# A nanobody against the helix and strand face of a DUF3303 protein

An aspartate on a strand, next to a helical surface, marks this site on a DUF3303 domain-containing protein from Actinomycetes. The binder is a nanobody, numbered sequentially rather than by an antibody scheme. All structures and binding changes here are a computational model's predictions, not observations.

Target: MPLFMVIEHYVHGARVVYERFAAQGRMLPDGVSFIDSWIVDEPEPRTCYQLMRAPDREALDLWISRWSDVMDVECFPVIDSATAQSRRSPASAGDA

Starting nanobody: EVQLVESGGGLVQAGGSLRLSCVASGITLSPGMMAWYRQPPGNERDWVATIGRIFTEYADSVKGRFTVSRDNAKNTLYLQMNSLEPEDTATYYCWDALNRIWGQGTLVTVSS

Folding the sequences together gives this model.
Amino acid sequence: MPLFMVIEHYVHGARVVYERFAAQGRMLPDGVSFIDSWIVDEPEPRTCYQLMRAPDREALDLWISRWSDVMDVECFPVIDSATAQSRRSPASAGDA
Amino acid sequence: EVQLVESGGGLVQAGGSLRLSCVASGITLSPGMMAWYRQPPGNERDWVATIGRIFTEYADSVKGRFTVSRDNAKNTLYLQMNSLEPEDTATYYCWDALNRIWGQGTLVTVSS
Repeated sequence: MPLFMVIEHYVHGARVVYERFAAQGRMLPDGVSFIDSWIVDEPEPRTCYQLMRAPDREALDLWISRWSDVMDVECFPVIDSATAQSRRSPASAGDA
Repeated sequence: EVQLVESGGGLVQAGGSLRLSCVASGITLSPGMMAWYRQPPGNERDWVATIGRIFTEYADSVKGRFTVSRDNAKNTLYLQMNSLEPEDTATYYCWDALNRIWGQGTLVTVSS
């Protein structure tokens, strides 16, 4: 199942996001899962980097739609470092 | 009645350009996230581009050729498609994240 890096921008501040999370959880649709998240360390939380698993971008967009009033969400597919290394040209991979 | 209506599709030669429009009726389009998707004949629907409040994103297959934009005063989302290829042939749909609605689609056919 594909991994996506998600960047959440709290366009109306963190309080409304955290209040909804406390009341309703993440509201993940079927097939979309949360792995971990990291918030930028600053006095007012505004940006969260979040690793998620989903079958495709459309499934993520369904989840995003449940949050789009309080955040803007960037996302892009990611792979782990081992996979990225295995895709290197054989000519450049001679010392691995 | 709330709906999104795409237009601007048609037949175009490879290398050509088209501009798609998505006009909302019955609602004001959200200033938040909107997207374009496409469904090639006989295939699954694929994400094309997203516009948010502060960013745009594109599928790798369309980067540098397609541009998403919107005009909030006209309640309209746009997709400018340049350097069209036969592989871009699909029905194109717009989607509004806040209201969770899809348009009915506009067909784009790119001939060689």

Initially, the binder's CDR2 lies along target D72, V73 and E74, its CDR3 meets D61, S65 and D69, and its framework covers R57 and E58. Each step edits the incumbent, the best design so far, and is judged against it.

## The strand contacts and their surroundings

Q: Is E57L predicted to improve binding, or is it a liability?

A: It's a liability. In CDR2, leucine still rests against target E74 and removes a like-charge pairing there, but gives up a salt bridge to target R57 and a hydrogen bond to the C75 backbone. Losing polar contact probably outweighs the relief.

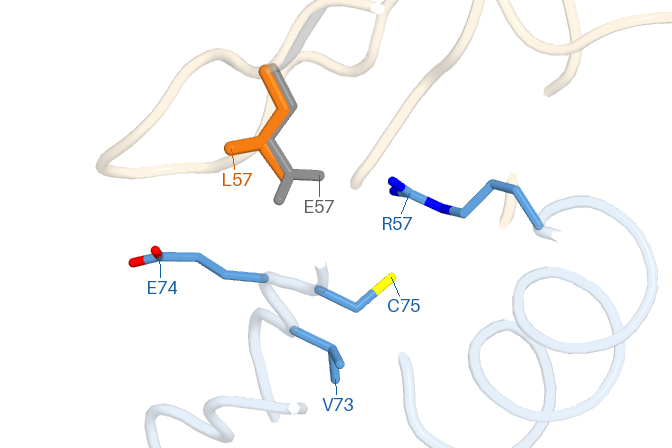
E57L near target R57, E74 and C75, with the old side chain gray, the new one orange and target residues blue. Here and below, any dashes link polar atoms that lie close in one sampled model; the text follows the consensus of the predictions, so the two can differ.

Q: Would A35R+A97H+R100S be expected to raise or lower binding?

A: Lower it, most likely by a lot. No reliable pose emerges. Both alanines, which skim target D61, S65 and S68, become bulky, while binder R100, against S65, shrinks. Crowding is plausible, but no edit can be singled out.

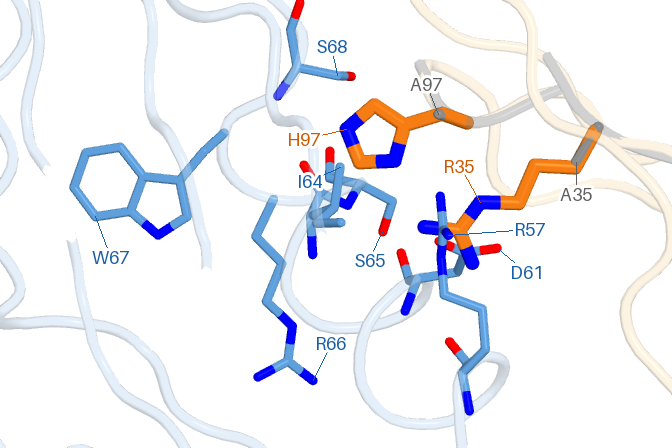
A35R+A97H overlaid on the incumbent's pose, near target D61, S65 and S68.

Q: Quick check on M33A: predicted gain, loss, or wash?

A: A large loss, with docking left uncertain. This CDR1 methionine spans target I64 on the helix and D72 and V73 on the strand. Alanine is presumably too short to bridge them.

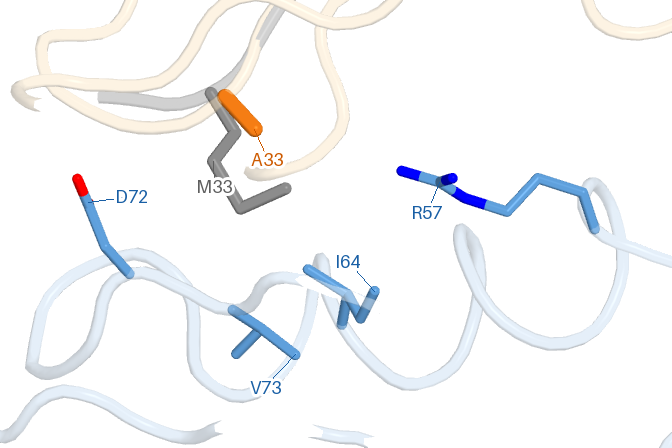
M33A overlaid on the incumbent's pose, near target I64, D72 and V73.

Q: Does M33S+R53Y+A97H help or hurt modelled binding?

A: It hurts badly, and the model cannot settle on a placement. Besides shortening the methionine and enlarging binder A97, it removes the CDR2 arginine that forms a salt bridge with target D72. Any of these could contribute.

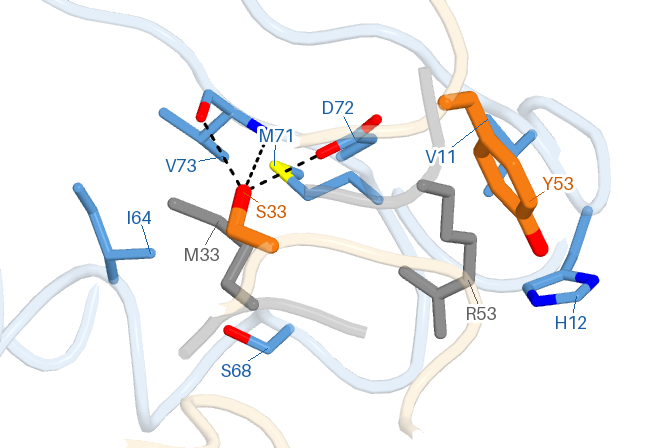
M33S+R53Y near target V11, I64, D72 and V73.

Q: Should M33L+T50K+F55Y raise or lower predicted binding?

A: Lower it sharply, with no dependable pose. Leucine branches where methionine is slender, and tyrosine adds a hydroxyl to the ring lying along target D72 to E74. Lysine replaces a hydrogen-bond partner of target R57 with a like charge. Their effects cannot be separated.

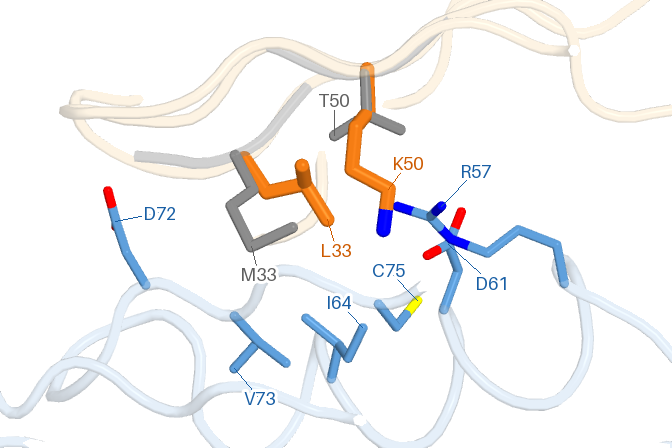
M33L+T50K overlaid on the incumbent's pose, near target R57, I64 and V73.

## CDR3 and CDR1 beside the helix

Q: Is A97V a computed gain, loss, or wash?

A: A large loss. Alanine only grazes target S65 and S68. Valine presses against I64 and S65, but binder W95 loses its contacts with D61 and S65. The extra bulk seems to cost a more useful neighbour its place.

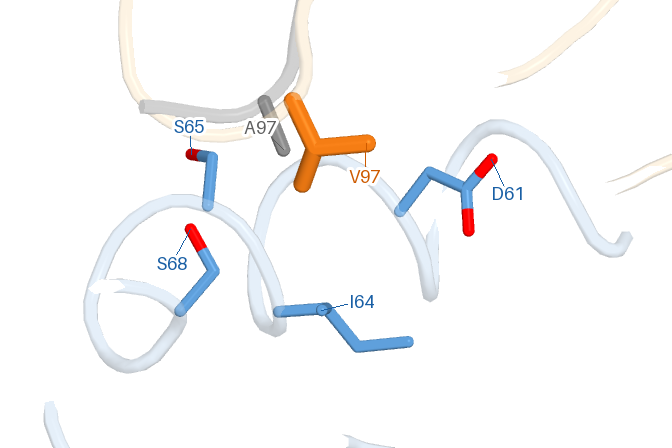
A97V near target D61, I64, S65 and S68.

Q: Is E57T+W95Y+A97Q predicted to be an improvement or a liability?

A: A serious liability. Glutamine hydrogen-bonds to target S65 and the D61 backbone, and tyrosine also bonds to S65. However, the tryptophan's packing is gone, and threonine loses the links to target R57 and C75. New hydrogen bonds need not repay what they replace.

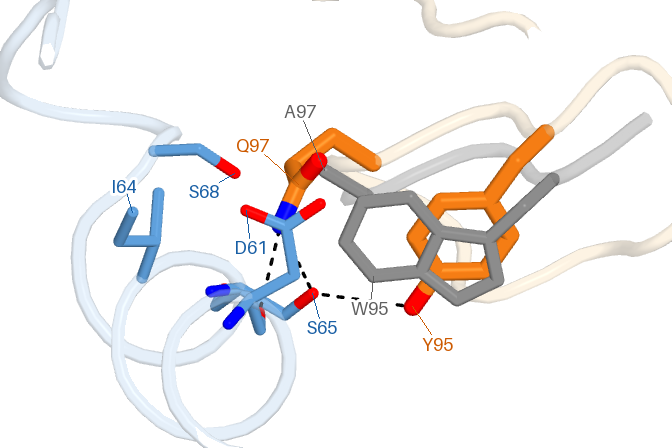
W95Y+A97Q near target D61, I64, S65 and S68.

Q: Would M33V be expected to strengthen or weaken binding?

A: Weaken it greatly, and the pose becomes doubtful. Valine is hydrophobic but short and branched, which suggests that touching target I64, D72 and V73 together takes methionine's reach and flexibility.

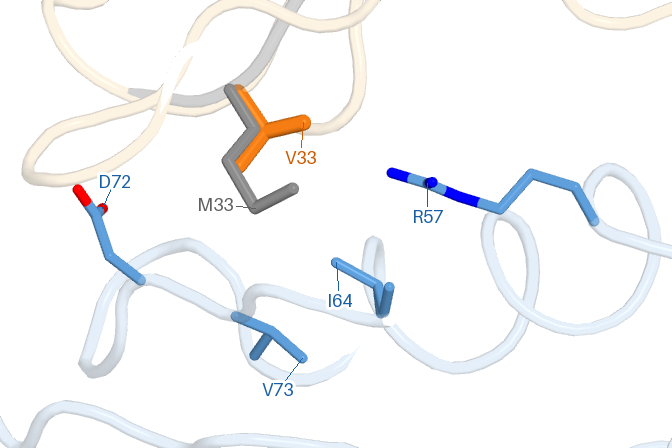
M33V overlaid on the incumbent's pose, near target I64, D72 and V73.

Q: What is the forecast for A97D: gain, loss, or wash?

A: A heavy loss, without a trustworthy pose. Aspartate brings negative charge near target D61, but uncharged valine also fares poorly here, so limited room is the simpler inference.

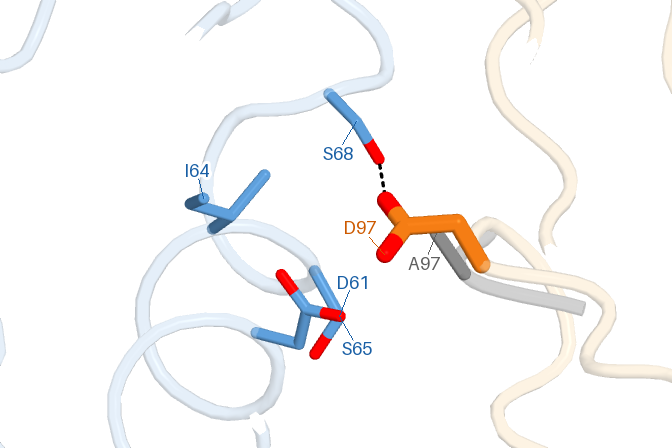
A97D near target D61, I64, S65 and S68.

## CDR2 around target D72

Q: Does G52A improve predicted binding, or impair it?

A: It improves it, and this becomes the incumbent. Glycine hardly reaches target D72, whereas alanine sits against it. Binder I54 also gains contact with D72, and binder F55 with H9. The methyl may fill a small gap and steady the loop.

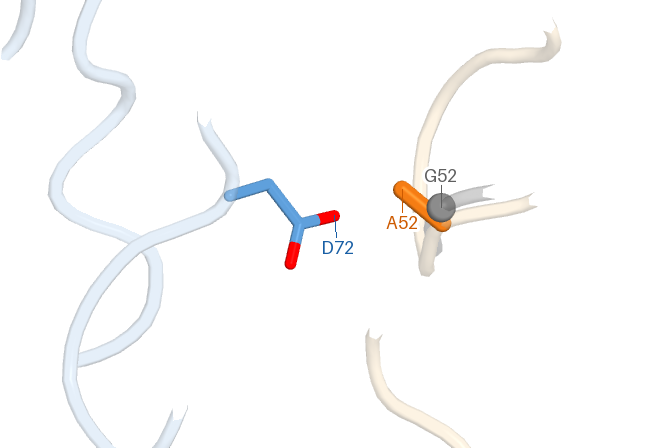
G52A beside target D72.

Q: Is A52I+R53Q+R100S likely to raise or lower modelled binding?

A: Lower it steeply, leaving no credible placement. Isoleucine may overfill the space beside target D72, and glutamine cannot keep the salt bridge. Serine also replaces an arginine that now hydrogen-bonds to target S65. The cause remains unresolved.

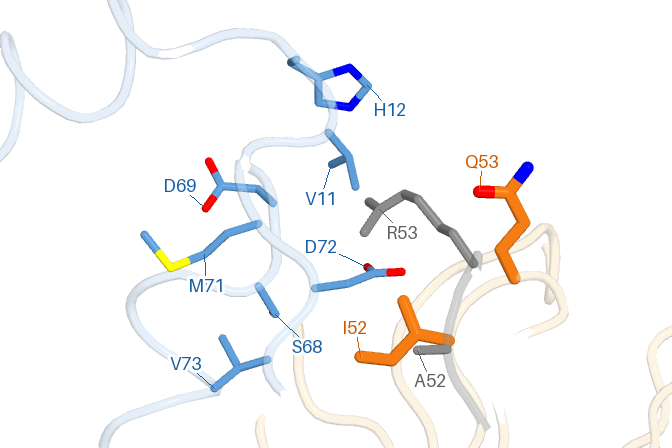
A52I+R53Q overlaid on the incumbent's pose, near target V11, S68 and D72.

Q: Quick check on R53I: predicted gain, loss, or wash?

A: A large loss. Isoleucine keeps the packing and backbone hydrogen bond with target D72, but loses the salt bridge, the V11 contact and a bond to the S68 backbone. Binder M33 also slips off D72. Arginine's charge and length both appear useful.

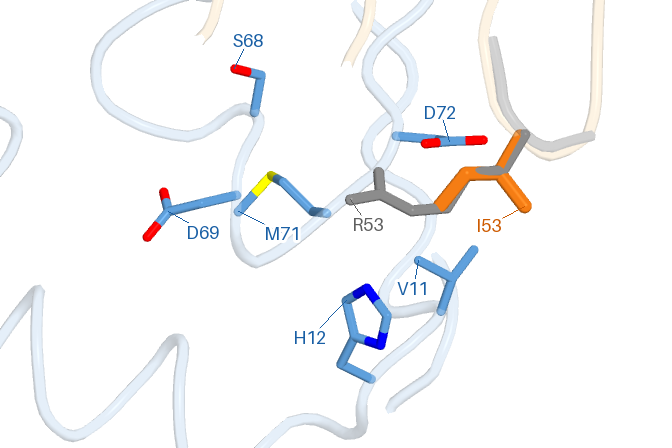
R53I near target V11, S68 and D72.

## CDR3 and contacts across the face

Q: Does A35V+T50V+R100E benefit computed binding, or is it a liability?

A: It's a major liability. Binder V35 still just brushes target D61, and glutamate keeps a hydrogen bond to S65. But binder V50 lacks the hydroxyl that engaged target R57, and binder M33 loses D72 and V73. Those losses may explain the result, though no edit is isolated.

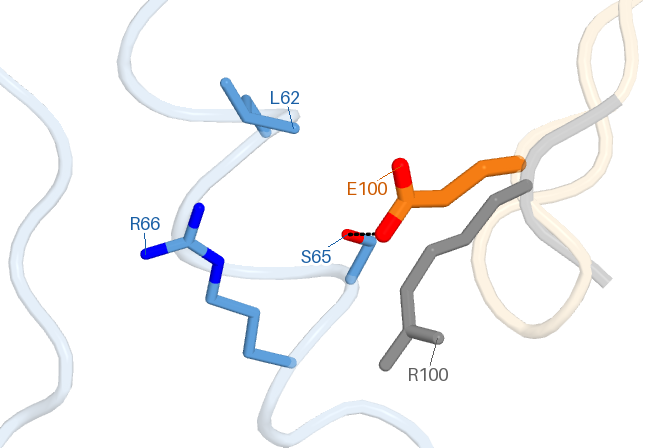
R100E near target L62, S65 and R66.

Q: Would I54N+L98R+R100N be expected to raise or lower binding?

A: Raise it, most likely, and all three edits carry forward. Binder R98 keeps contact with acidic target D69 and adds a backbone hydrogen bond with S68. Meanwhile, binder N54 largely withdraws from H9 and D72, and N100 touches S65 without hydrogen bonding. With so much given up, the contacts do not clearly explain the gain.

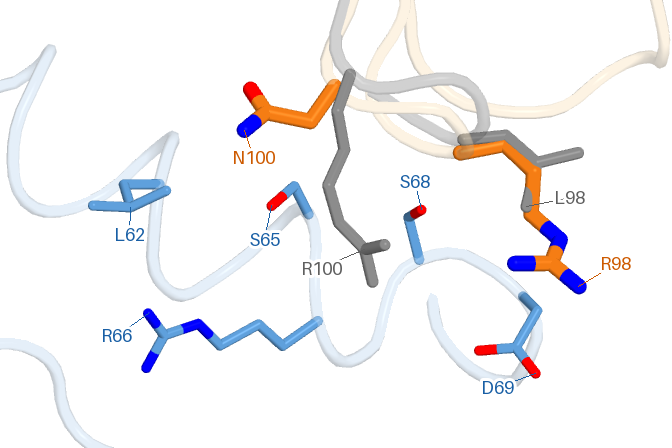
L98R+R100N near target S65, S68 and D69.

Q: Is G32A+F55Y+R98W a modelled gain, loss, or wash?

A: A large loss, and the docking is unreliable. It adds a methyl near target D72, a hydroxyl along the strand and a bulky ring near S68 and D69. F55Y now appears in two poorly scoring variants, but never alone.

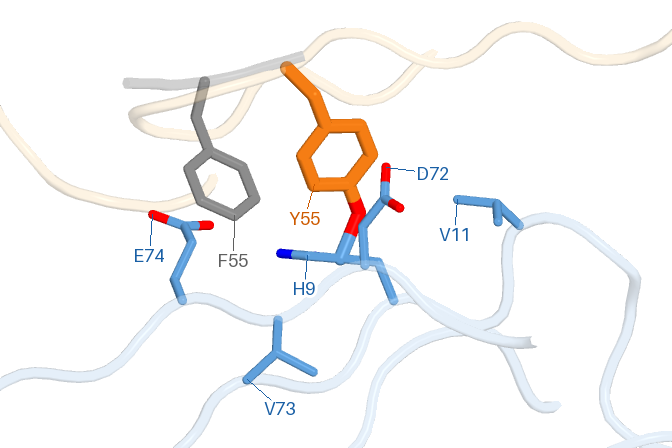
F55Y near target H9, D72, V73 and E74.

## The strand and the neighbouring helix

Q: Is E57Q predicted to improve binding, or is it a liability?

A: It improves binding and joins the incumbent. Glutamine keeps the contact with target E74 and the hydrogen bond to the C75 backbone, which leucine and threonine both lose. Removing the repulsion from E74 apparently more than pays for the lost salt bridge to target R57.

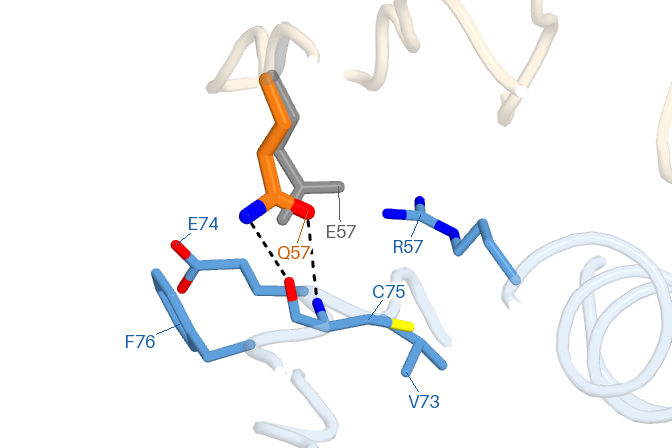
E57Q near target R57, E74 and C75.

Q: Should A97I+R98L+N100R raise or lower expected binding?

A: Lower it substantially. Isoleucine lodges against target I64 and S65, and leucine touches D69 but drops the backbone bond with S68. Arginine hydrogen-bonds to S65 while approaching positively charged target R66. The result fits a shortage of room at binder position 97, though the two reversions may share responsibility.

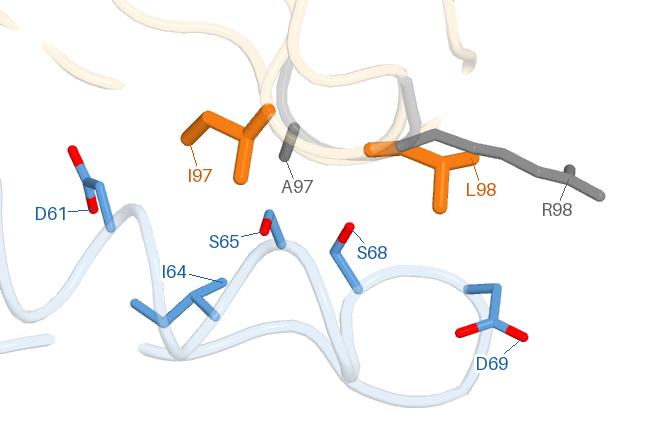
A97I+R98L near target I64, S65, S68 and D69.

Q: And F55M: predicted gain, loss, or wash?

A: A large loss. Methionine retains target V73 and E74 but misses H9 and D72. Binder M33 and R53 also lose packing against D72, and R98 loses its bond with S68. The flat ring probably supports its neighbours as well as covering the strand.

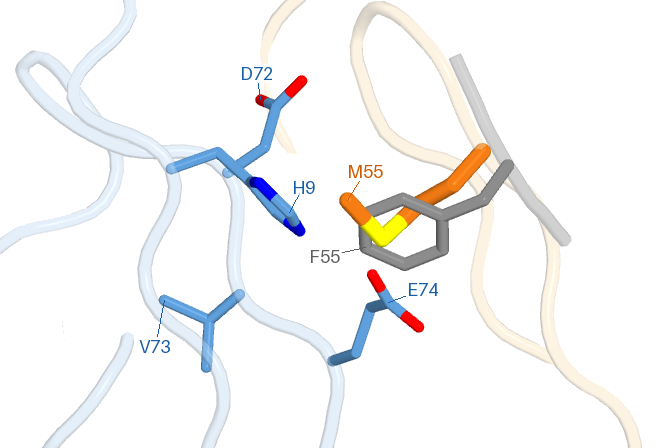
F55M near target H9, D72, V73 and E74.

## What this target wants

The best design carries G52A+I54N+E57Q+L98R+R100N. It is predicted to bind far better than the start, with a confidently modelled interface.

Its sequence: EVQLVESGGGLVQAGGSLRLSCVASGITLSPGMMAWYRQPPGNERDWVATIARNFTQYADSVKGRFTVSRDNAKNTLYLQMNSLEPEDTATYYCWDARNNIWGQGTLVTVSS

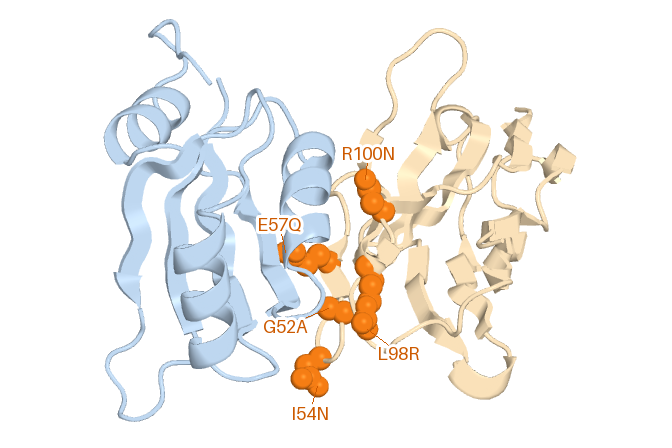
The whole final complex, with the target pale blue, the binder pale orange and side chains that differ from the start as orange spheres.

Around target D72, the predictions favor a binder with flexible M33 bridging helix and strand, small A52, positively charged R53 and aromatic F55. At binder position 57, they favor a neutral amide that reaches the target's C75 backbone without repelling E74.

Along the helix, they favor keeping binder A97 small and W95 against target D61 and S65. Binder N54, R98 and N100 are supported only as a set. The best design also retains binder T50 and W47 at target R57, and Y37, R45 and W102 around target E58, though none is tested alone.

The predictions argue against shortening the methionine, enlarging binder position 97, removing the D72 salt bridge or swapping the phenylalanine ring for a flexible chain. A new contact is best judged alongside what the neighbouring residues lose.